Biochemist: The target is a RelE/StbE family mRNA interferase toxin from Candidatus Methanofastidiosa, and the binder is a nanobody.

The target sequence is MYQIDIPSSCKKDIKNADTESKKRLKKVITFLMDDPYNGKPLRYELKGIWSIRVGKYRLTYEIIDNIVRLRSFRLRKKVYDMKY

The starting nanobody is QVQLQESGGGLVQAGGSLRLSCAASGRTSDIAVMGWFRQAPGKEREFVAAITWSGKSTKYVDSVKGRFTISRDNSKNTVYLEMNSLKPEDTAVYYCGARVVDLRRFTRPELYDYWGQGTQVTVSS

Backbone model:
Amino acid sequence: MYQIDIPSSCKKDIKNADTESKKRLKKVITFLMDDPYNGKPLRYELKGIWSIRVGKYRLTYEIIDNIVRLRSFRLRKKVYDMKY
Amino acid sequence: QVQLQESGGGLVQAGGSLRLSCAASGRTSDIAVMGWFRQAPGKEREFVAAITWSGKSTKYVDSVKGRFTISRDNSKNTVYLEMNSLKPEDTAVYYCGARVVDLRRFTRPELYDYWGQGTQVTVSS
């Protein structure tokens, strides 16, 4: 089981999020503690960083040995959204 | 918030086919995964199939592999479950679920944020 490390900058991101998004993130963290490789690995200059969509937010993190270090939890840019 | 509406359920003889639909409305741009679950009387809700919103990844429970196909219409916010070679054991209320988290663990119902009201599928022998 992995340990979670939440640096102060990411704690600020989380505090600024709405209540529902915080609840979703807590569930996501539980699953990352079990297997952090269920996220999406980023490429090129962001190699080694992982990403998960959480509603209108994006969580980024690193995996360092048995530690999952959260990096950011910020709103997704809407330019990614295709027509729906 | 997202609203889901299932349709296409009914009564069918064993060996027959049905096609379930799940139409999504509301803030559908947040959807990452759509899934089908089913619940027989006295049993817990079980995973049936899921598809990523991109359509690139699917997952099925072993008991339906080769018989059921999940698909997505990219021009509509609709997901389908084509059910062939139906068995009495497939009798259940089928629920469509949607989640806004793109984790690859598709089978966990607690990760699904929105649910439809369900559609009954009954397979007679």

Where is the site?

Structural biologist: Numbering each chain sequentially, it covers the target's helical residues from Arg24 to Asn38, its Ile52 to Val54 strand and nearby loops. The nanobody reaches it through CDR3 and CDR1. Every structure and binding effect here is computed rather than measured.

Biochemist: What does D30V, in CDR1, do to binding?

Structural biologist: Predicted binding becomes much weaker. Asp30 makes a backbone hydrogen bond with the target's Arg53 and rests against its Gly55. The variant has no reliable pose, but a branched hydrophobic side chain may suit this basic patch poorly.

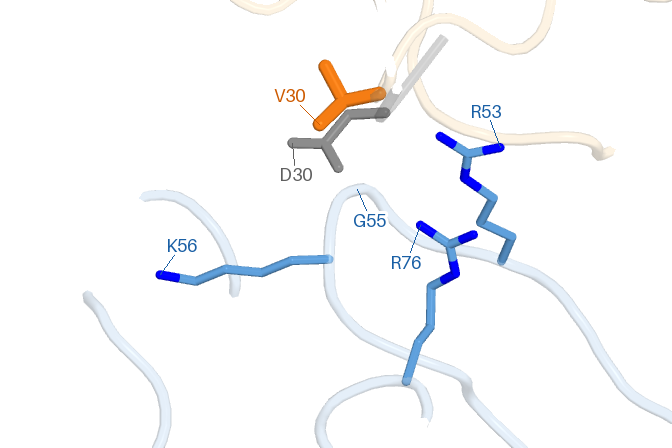
D30V near the target's Arg53, Gly55, Lys56 and Arg76, with the old side chain gray, the new one orange and target residues blue. Throughout, dashed lines are the polar contacts of just the one model drawn; the description keeps to bonds found in a majority of the models.

Biochemist: Consider V101A with D102G, in CDR3. Does that raise, lower or preserve binding?

Structural biologist: It lowers predicted binding sharply. Val101 lies against the target's Val28 and Val54, while Asp102 touches its Ile52 and hydrogen-bonds to its Arg53 backbone. No dependable pose emerges. Lost packing and a floppier loop could both contribute.

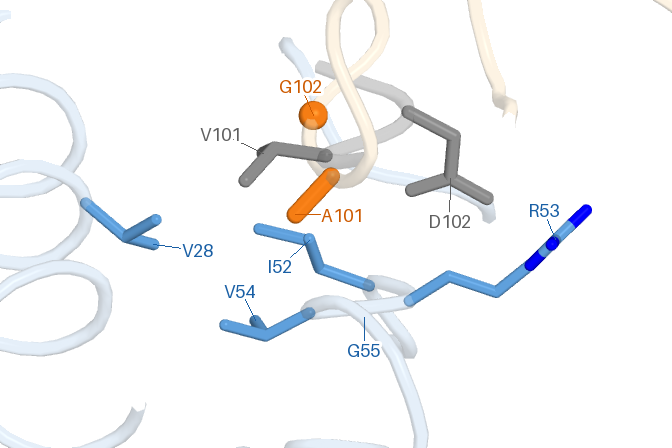
V101A and D102G laid onto the earlier pose, near the target's Val28, Ile52, Arg53 and Val54.

Biochemist: Would D30E with D113S compromise the hold?

Structural biologist: Yes, severely, by prediction, leaving no trustworthy pose. Glutamate lengthens the side chain beside the target's Arg53, while serine cannot make Asp113's salt bridge to its Arg24. This variant cannot separate the two effects.

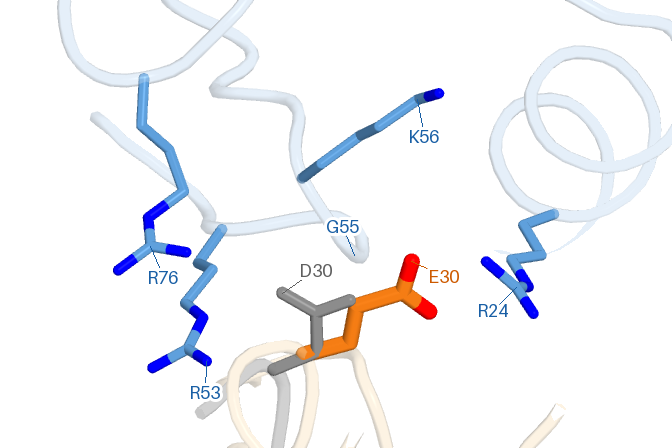
D30E with the target's Arg24, Arg53, Gly55 and Arg76.

Biochemist: Would you expect S29Y, I31T and W53Y together to bind less well?

Structural biologist: Yes, far weaker binding is expected. Ser29 has a backbone hydrogen bond with the target's Arg53, Ile31 only grazes that residue, and Trp53 in CDR2 makes no lasting contact. With the variant's placement uncertain, the cause stays open.

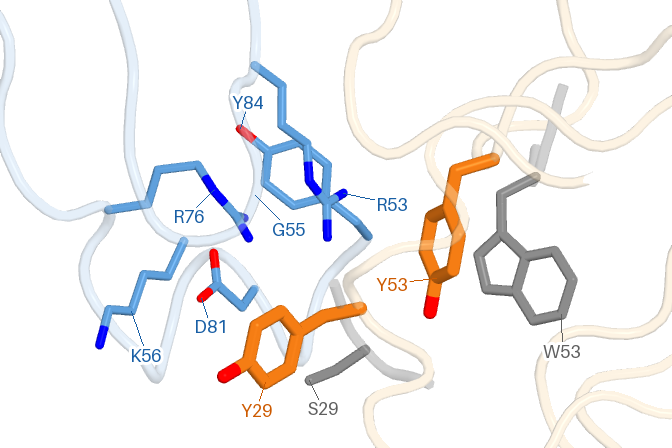
S29Y and W53Y with the target's Arg53, Arg76, Asp81 and Tyr84.

Biochemist: Say I introduce R105E in CDR3. What happens?

Structural biologist: Predicted binding increases greatly, and this becomes the working design. Arg105 touches the target's Phe31 and forms a salt bridge with its Asp34. Glu105 gives up that bridge, keeps Phe31 and adds a backbone hydrogen bond with the target's Asn38. The neighboring Arg104 gains hydrogen bonds to the target's Tyr37, Asn38 and Gly39. I infer that the loop settles better there, outweighing the lost charge pair.

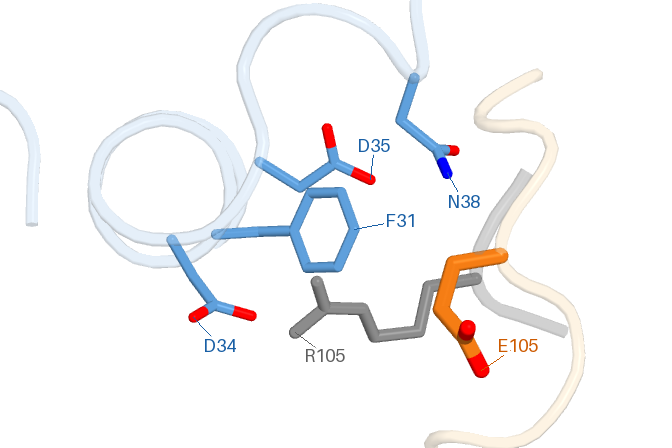
R105E beside the target's Phe31, Asp34, Asp35 and Asn38.

Biochemist: Should I31L with R104K go into affinity maturation?

Structural biologist: Yes, the pair improves predicted binding and is carried forward. Leu31, like isoleucine, only brushes the target's Arg53. Lys104 loses some of arginine's hydrogen bonds but keeps bonds to the target's Asn38 and Gly39, and its amine suits backbone carbonyls. Asp30 also comes against the target's Lys56. Neither change can be credited alone.

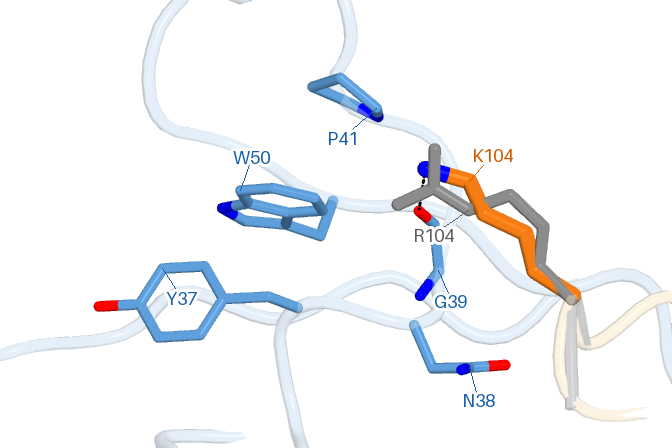
R104K beside the target's Tyr37, Asn38 and Gly39.

Biochemist: What consequence do K104L and E105R have together?

Structural biologist: Modelled binding becomes much weaker. Leu104 still touches the target's Asn38, but has no amine for its Gly39 backbone. Arg105 pairs with the target's Asp34 and leaves its Phe31 and Asn38, while the nanobody's Arg108 loses its own bridge to Asp34. The two arginines may compete.

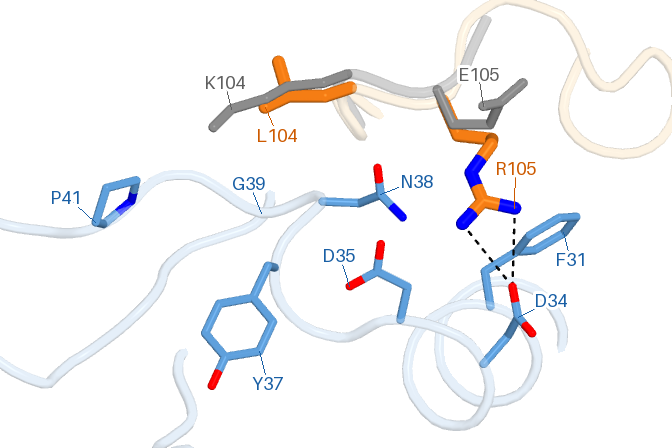
K104L and E105R near the target's Phe31, Asp34, Asn38 and Gly39.

Biochemist: Does D113Y, late in CDR3, raise, lower or preserve binding?

Structural biologist: It lowers it greatly in the prediction. Asp113 lies against the target's Arg24 in a salt bridge. Tyrosine instead hydrogen-bonds to the target's Glu20, and Leu111 loses contact with its Lys27. A neutral ring seems a poor replacement for that charge pair.

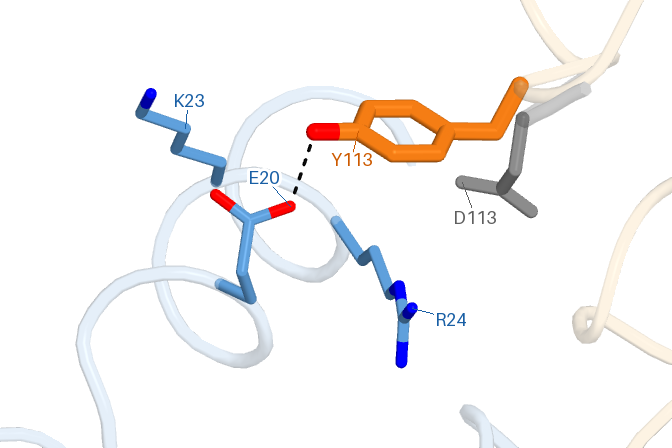
D113Y near the target's Glu20, Lys23 and Arg24.

Biochemist: Would V101F with L111R loosen the hold?

Structural biologist: Yes, the predicted loss is large, with no convincing pose. Val101 sits against the target's Val28, and Leu111 against its Lys27 and Phe31. Phenylalanine may be too bulky, and arginine would put positive charge beside a lysine. Either could be responsible.

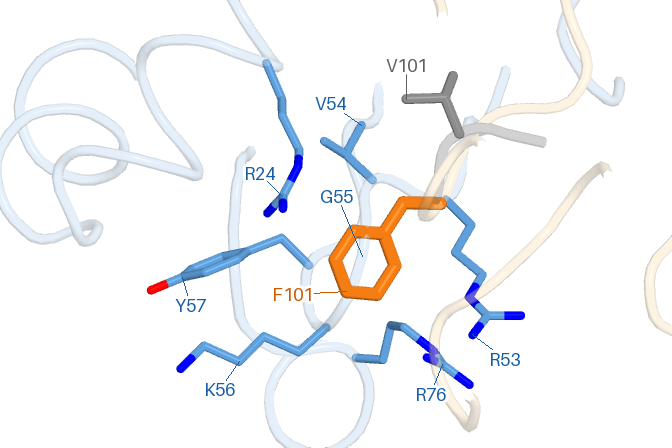
V101F laid onto the earlier pose, near the target's Arg24, Arg53, Val54 and Gly55.

Biochemist: Would you anticipate weaker binding from D102L with E105I?

Structural biologist: Yes, much weaker, as modelled. Leu102 keeps the main-chain pairing with the target's Arg53 but cannot make aspartate's side-chain hydrogen bond. Ile105 still contacts the target's Phe31 and Asn38, yet Lys104 loses its bond to the target's Gly39. Hydrophobic contact apparently fails to repay the lost polar bonds.

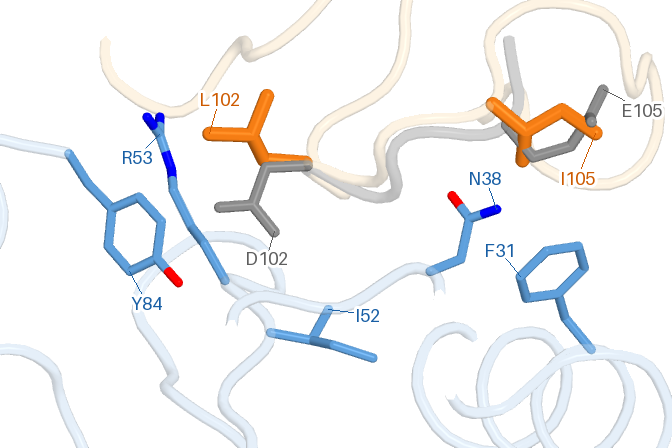
D102L and E105I with the target's Phe31, Asn38, Ile52 and Arg53.

Biochemist: Suppose I combine L31I, E105R and E110S. What happens?

Structural biologist: Predicted binding falls steeply. Ile31 gains a backbone hydrogen bond with the target's Arg53, and position 110 skims its Lys27 either way. Arg105 leaves the target's Phe31 for a salt bridge with its Asp35, while Lys104 loses bonds to its Asn38 and Gly39. Arginine at 105 again accompanies fewer bonds from 104, though it is not isolated here.

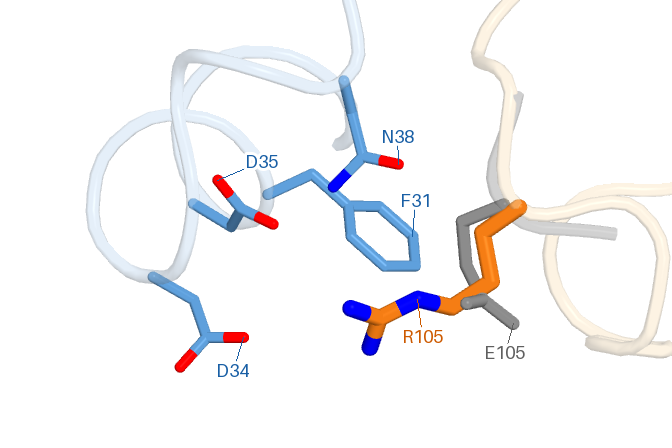
E105R beside the target's Phe31, Asp34, Asp35 and Asn38.

Biochemist: Does R108V belong in affinity maturation?

Structural biologist: It's optional, as predicted binding is about the same, and the working design keeps arginine. Arg108 rests on the target's Phe31 and bridges to its Asp34, whereas valine hardly reaches Phe31. Those contacts seem dispensable, perhaps because exposed salt bridges often contribute little.

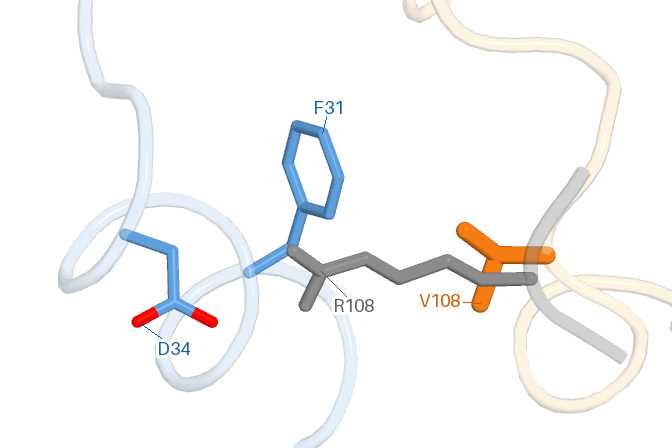
R108V beside the target's Phe31 and Asp34.

Biochemist: What does D30E do on its own?

Structural biologist: Computed binding is essentially unchanged, so Asp30 stays. By now it has salt bridges to the target's Arg53 and Arg76. Glu30 loses those and the contact with the target's Lys56, but keeps the backbone bond and the charge, which may suffice. That casts suspicion on D113S in the earlier pair, although the background differs.

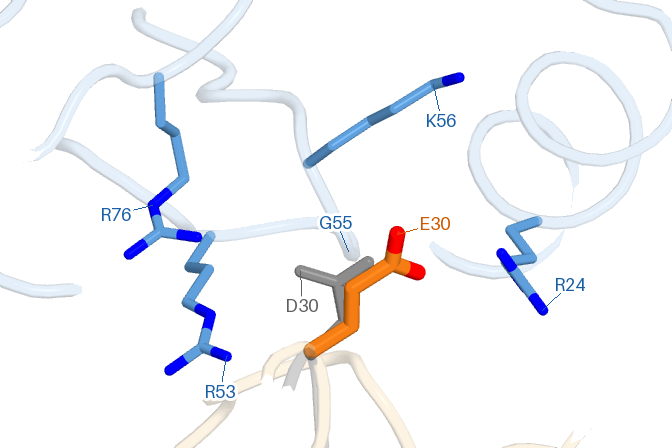
D30E near the target's Arg53, Gly55, Lys56 and Arg76.

Biochemist: Consider Y112F in CDR3. Does it shift binding?

Structural biologist: It roughly preserves predicted binding and is not adopted. Neither ring makes lasting contact with the target, so the hydroxyl seems unimportant. Nearby, Glu110 gains a backbone hydrogen bond with the target's Lys27, and Leu111 leaves its Phe31.

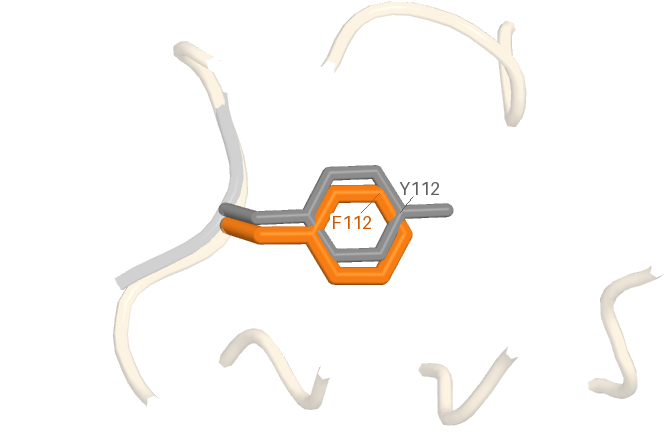
Y112F, with no target residue close enough to be drawn.

Biochemist: Would D30T compromise the hold?

Structural biologist: Yes, the predicted hold weakens. Threonine keeps the backbone bond with the target's Arg53 and the contact with its Gly55, but loses the salt bridges. So does glutamate, without penalty, which suggests that negative charge near this basic patch matters more than a particular bridge.

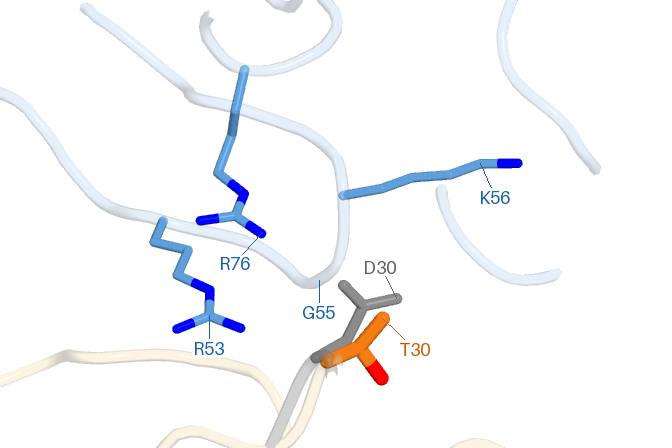
D30T near the target's Arg53, Gly55, Lys56 and Arg76.

Biochemist: Would L31I, V100L and V101I together bind less well?

Structural biologist: No, better binding is predicted, and this becomes the working design. Position 31 remains marginal. Leu100 keeps valine's contacts with the target's Arg24 and Gly55, including the main-chain hydrogen bond, while Ile101 reaches its Arg24 as well as its Val28. Slightly larger aliphatic side chains may fill the space better, even though Tyr114 loses a hydrogen bond to Arg24. No single change is isolated.

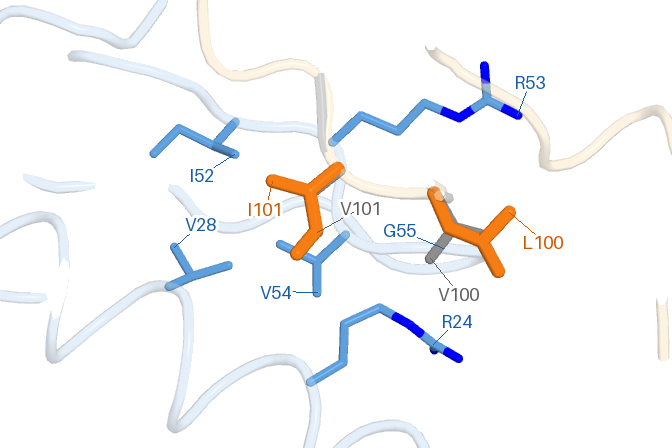
V100L and V101I near the target's Arg24, Val28, Val54 and Gly55.

Biochemist: What happens if I introduce A32G and Y114G?

Structural biologist: Modelled binding decreases sharply. Ala32 and Tyr114 only graze the target's Arg53 and Arg24, respectively, and the glycines make no stable contact. Such small losses don't explain the result, though glycines may loosen the loops.

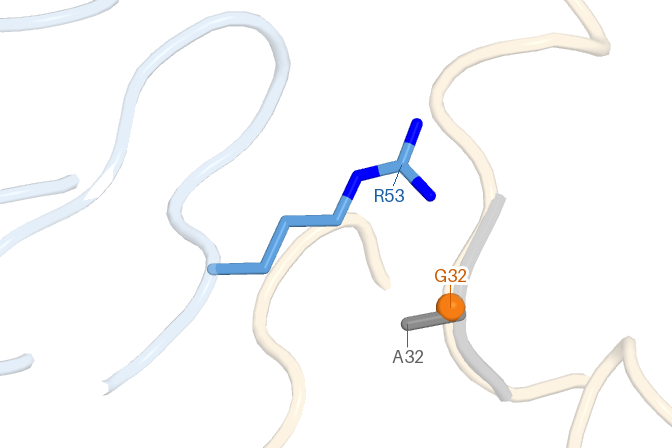
A32G near the target's Arg53.

Biochemist: Should E105Y go into affinity maturation?

Structural biologist: No, it badly undermines predicted binding. Tyrosine touches the target's Phe31, as glutamate does, and lies against and hydrogen-bonds to its Asn38. But Lys104 loses its hydrogen bonds to the target's Asn38 and Gly39. The ring seems to gain contacts at its neighbor's expense.

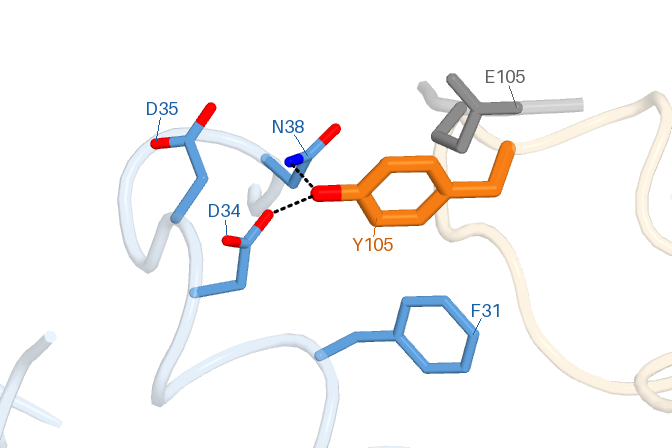
E105Y beside the target's Phe31, Asp34, Asp35 and Asn38.

Biochemist: What consequence does R108P have?

Structural biologist: Predicted binding becomes weaker. Proline loses the bridge to the target's Asp34 and most contact with its Phe31, and Leu111 shifts from the target's Lys27 to Phe31. Valine shed the same arginine contacts harmlessly in an earlier background, so I suspect proline's constraint on the backbone.

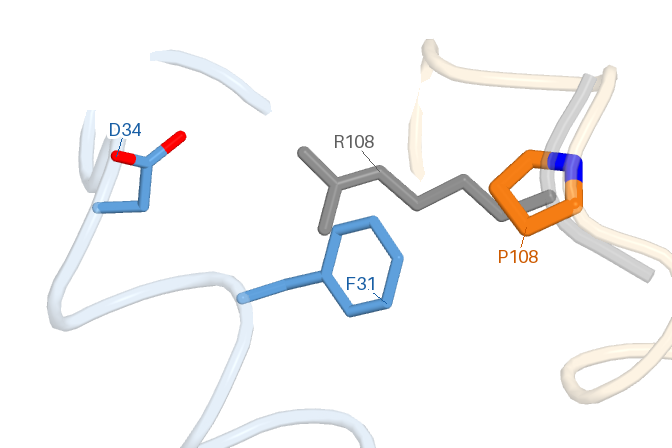
R108P beside the target's Phe31 and Asp34.

Biochemist: Which design comes out best overall?

Structural biologist: The one carrying V100L, V101I, R104K and R105E, with position 31 back at isoleucine. Its predicted binding is far better than the starting nanobody's, and its interface is modelled with confidence.

Its sequence is QVQLQESGGGLVQAGGSLRLSCAASGRTSDIAVMGWFRQAPGKEREFVAAITWSGKSTKYVDSVKGRFTISRDNSKNTVYLEMNSLKPEDTAVYYCGARLIDLKEFTRPELYDYWGQGTQVTVSS

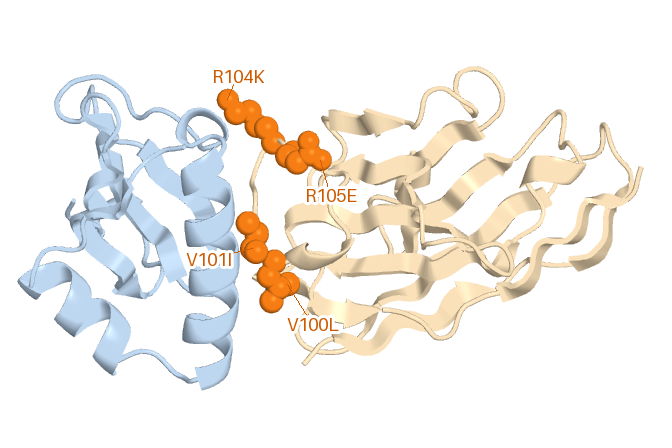
The final complex, with the target pale blue, the binder pale orange and side chains that differ from the start as orange spheres.

Biochemist: So what does this target want from a binder?

Structural biologist: The predictions favor an interface carried by nanobody positions 100 to 105. That means medium aliphatic side chains at 100 and 101, against the target's Arg24, Val28 and Gly55, and Asp102 bonded to its Arg53 backbone. Leu103, never varied, lies against the target's Phe31, Asn38 and Ile52. Lys104 bonds to the target's backbone from Tyr37 to Gly39, with Glu105 apparently letting it settle there. On the flanks, they favor an acid at 30 for the target's Arg53 and Arg76, and Asp113 for its Arg24.

Valine at 108 and phenylalanine at 112 appear tolerated. The predictions argue against uncharged residues at 30 or 113, arginine or tyrosine at 105, and proline at 108. Less certainly, since these came in combinations, they disfavor glycines in the loops, alanine or phenylalanine at 101, leucine at 102 or 104, and arginine at 111. Above all, they discourage gaining a new contact at the cost of the hydrogen bonds around the target's Asn38.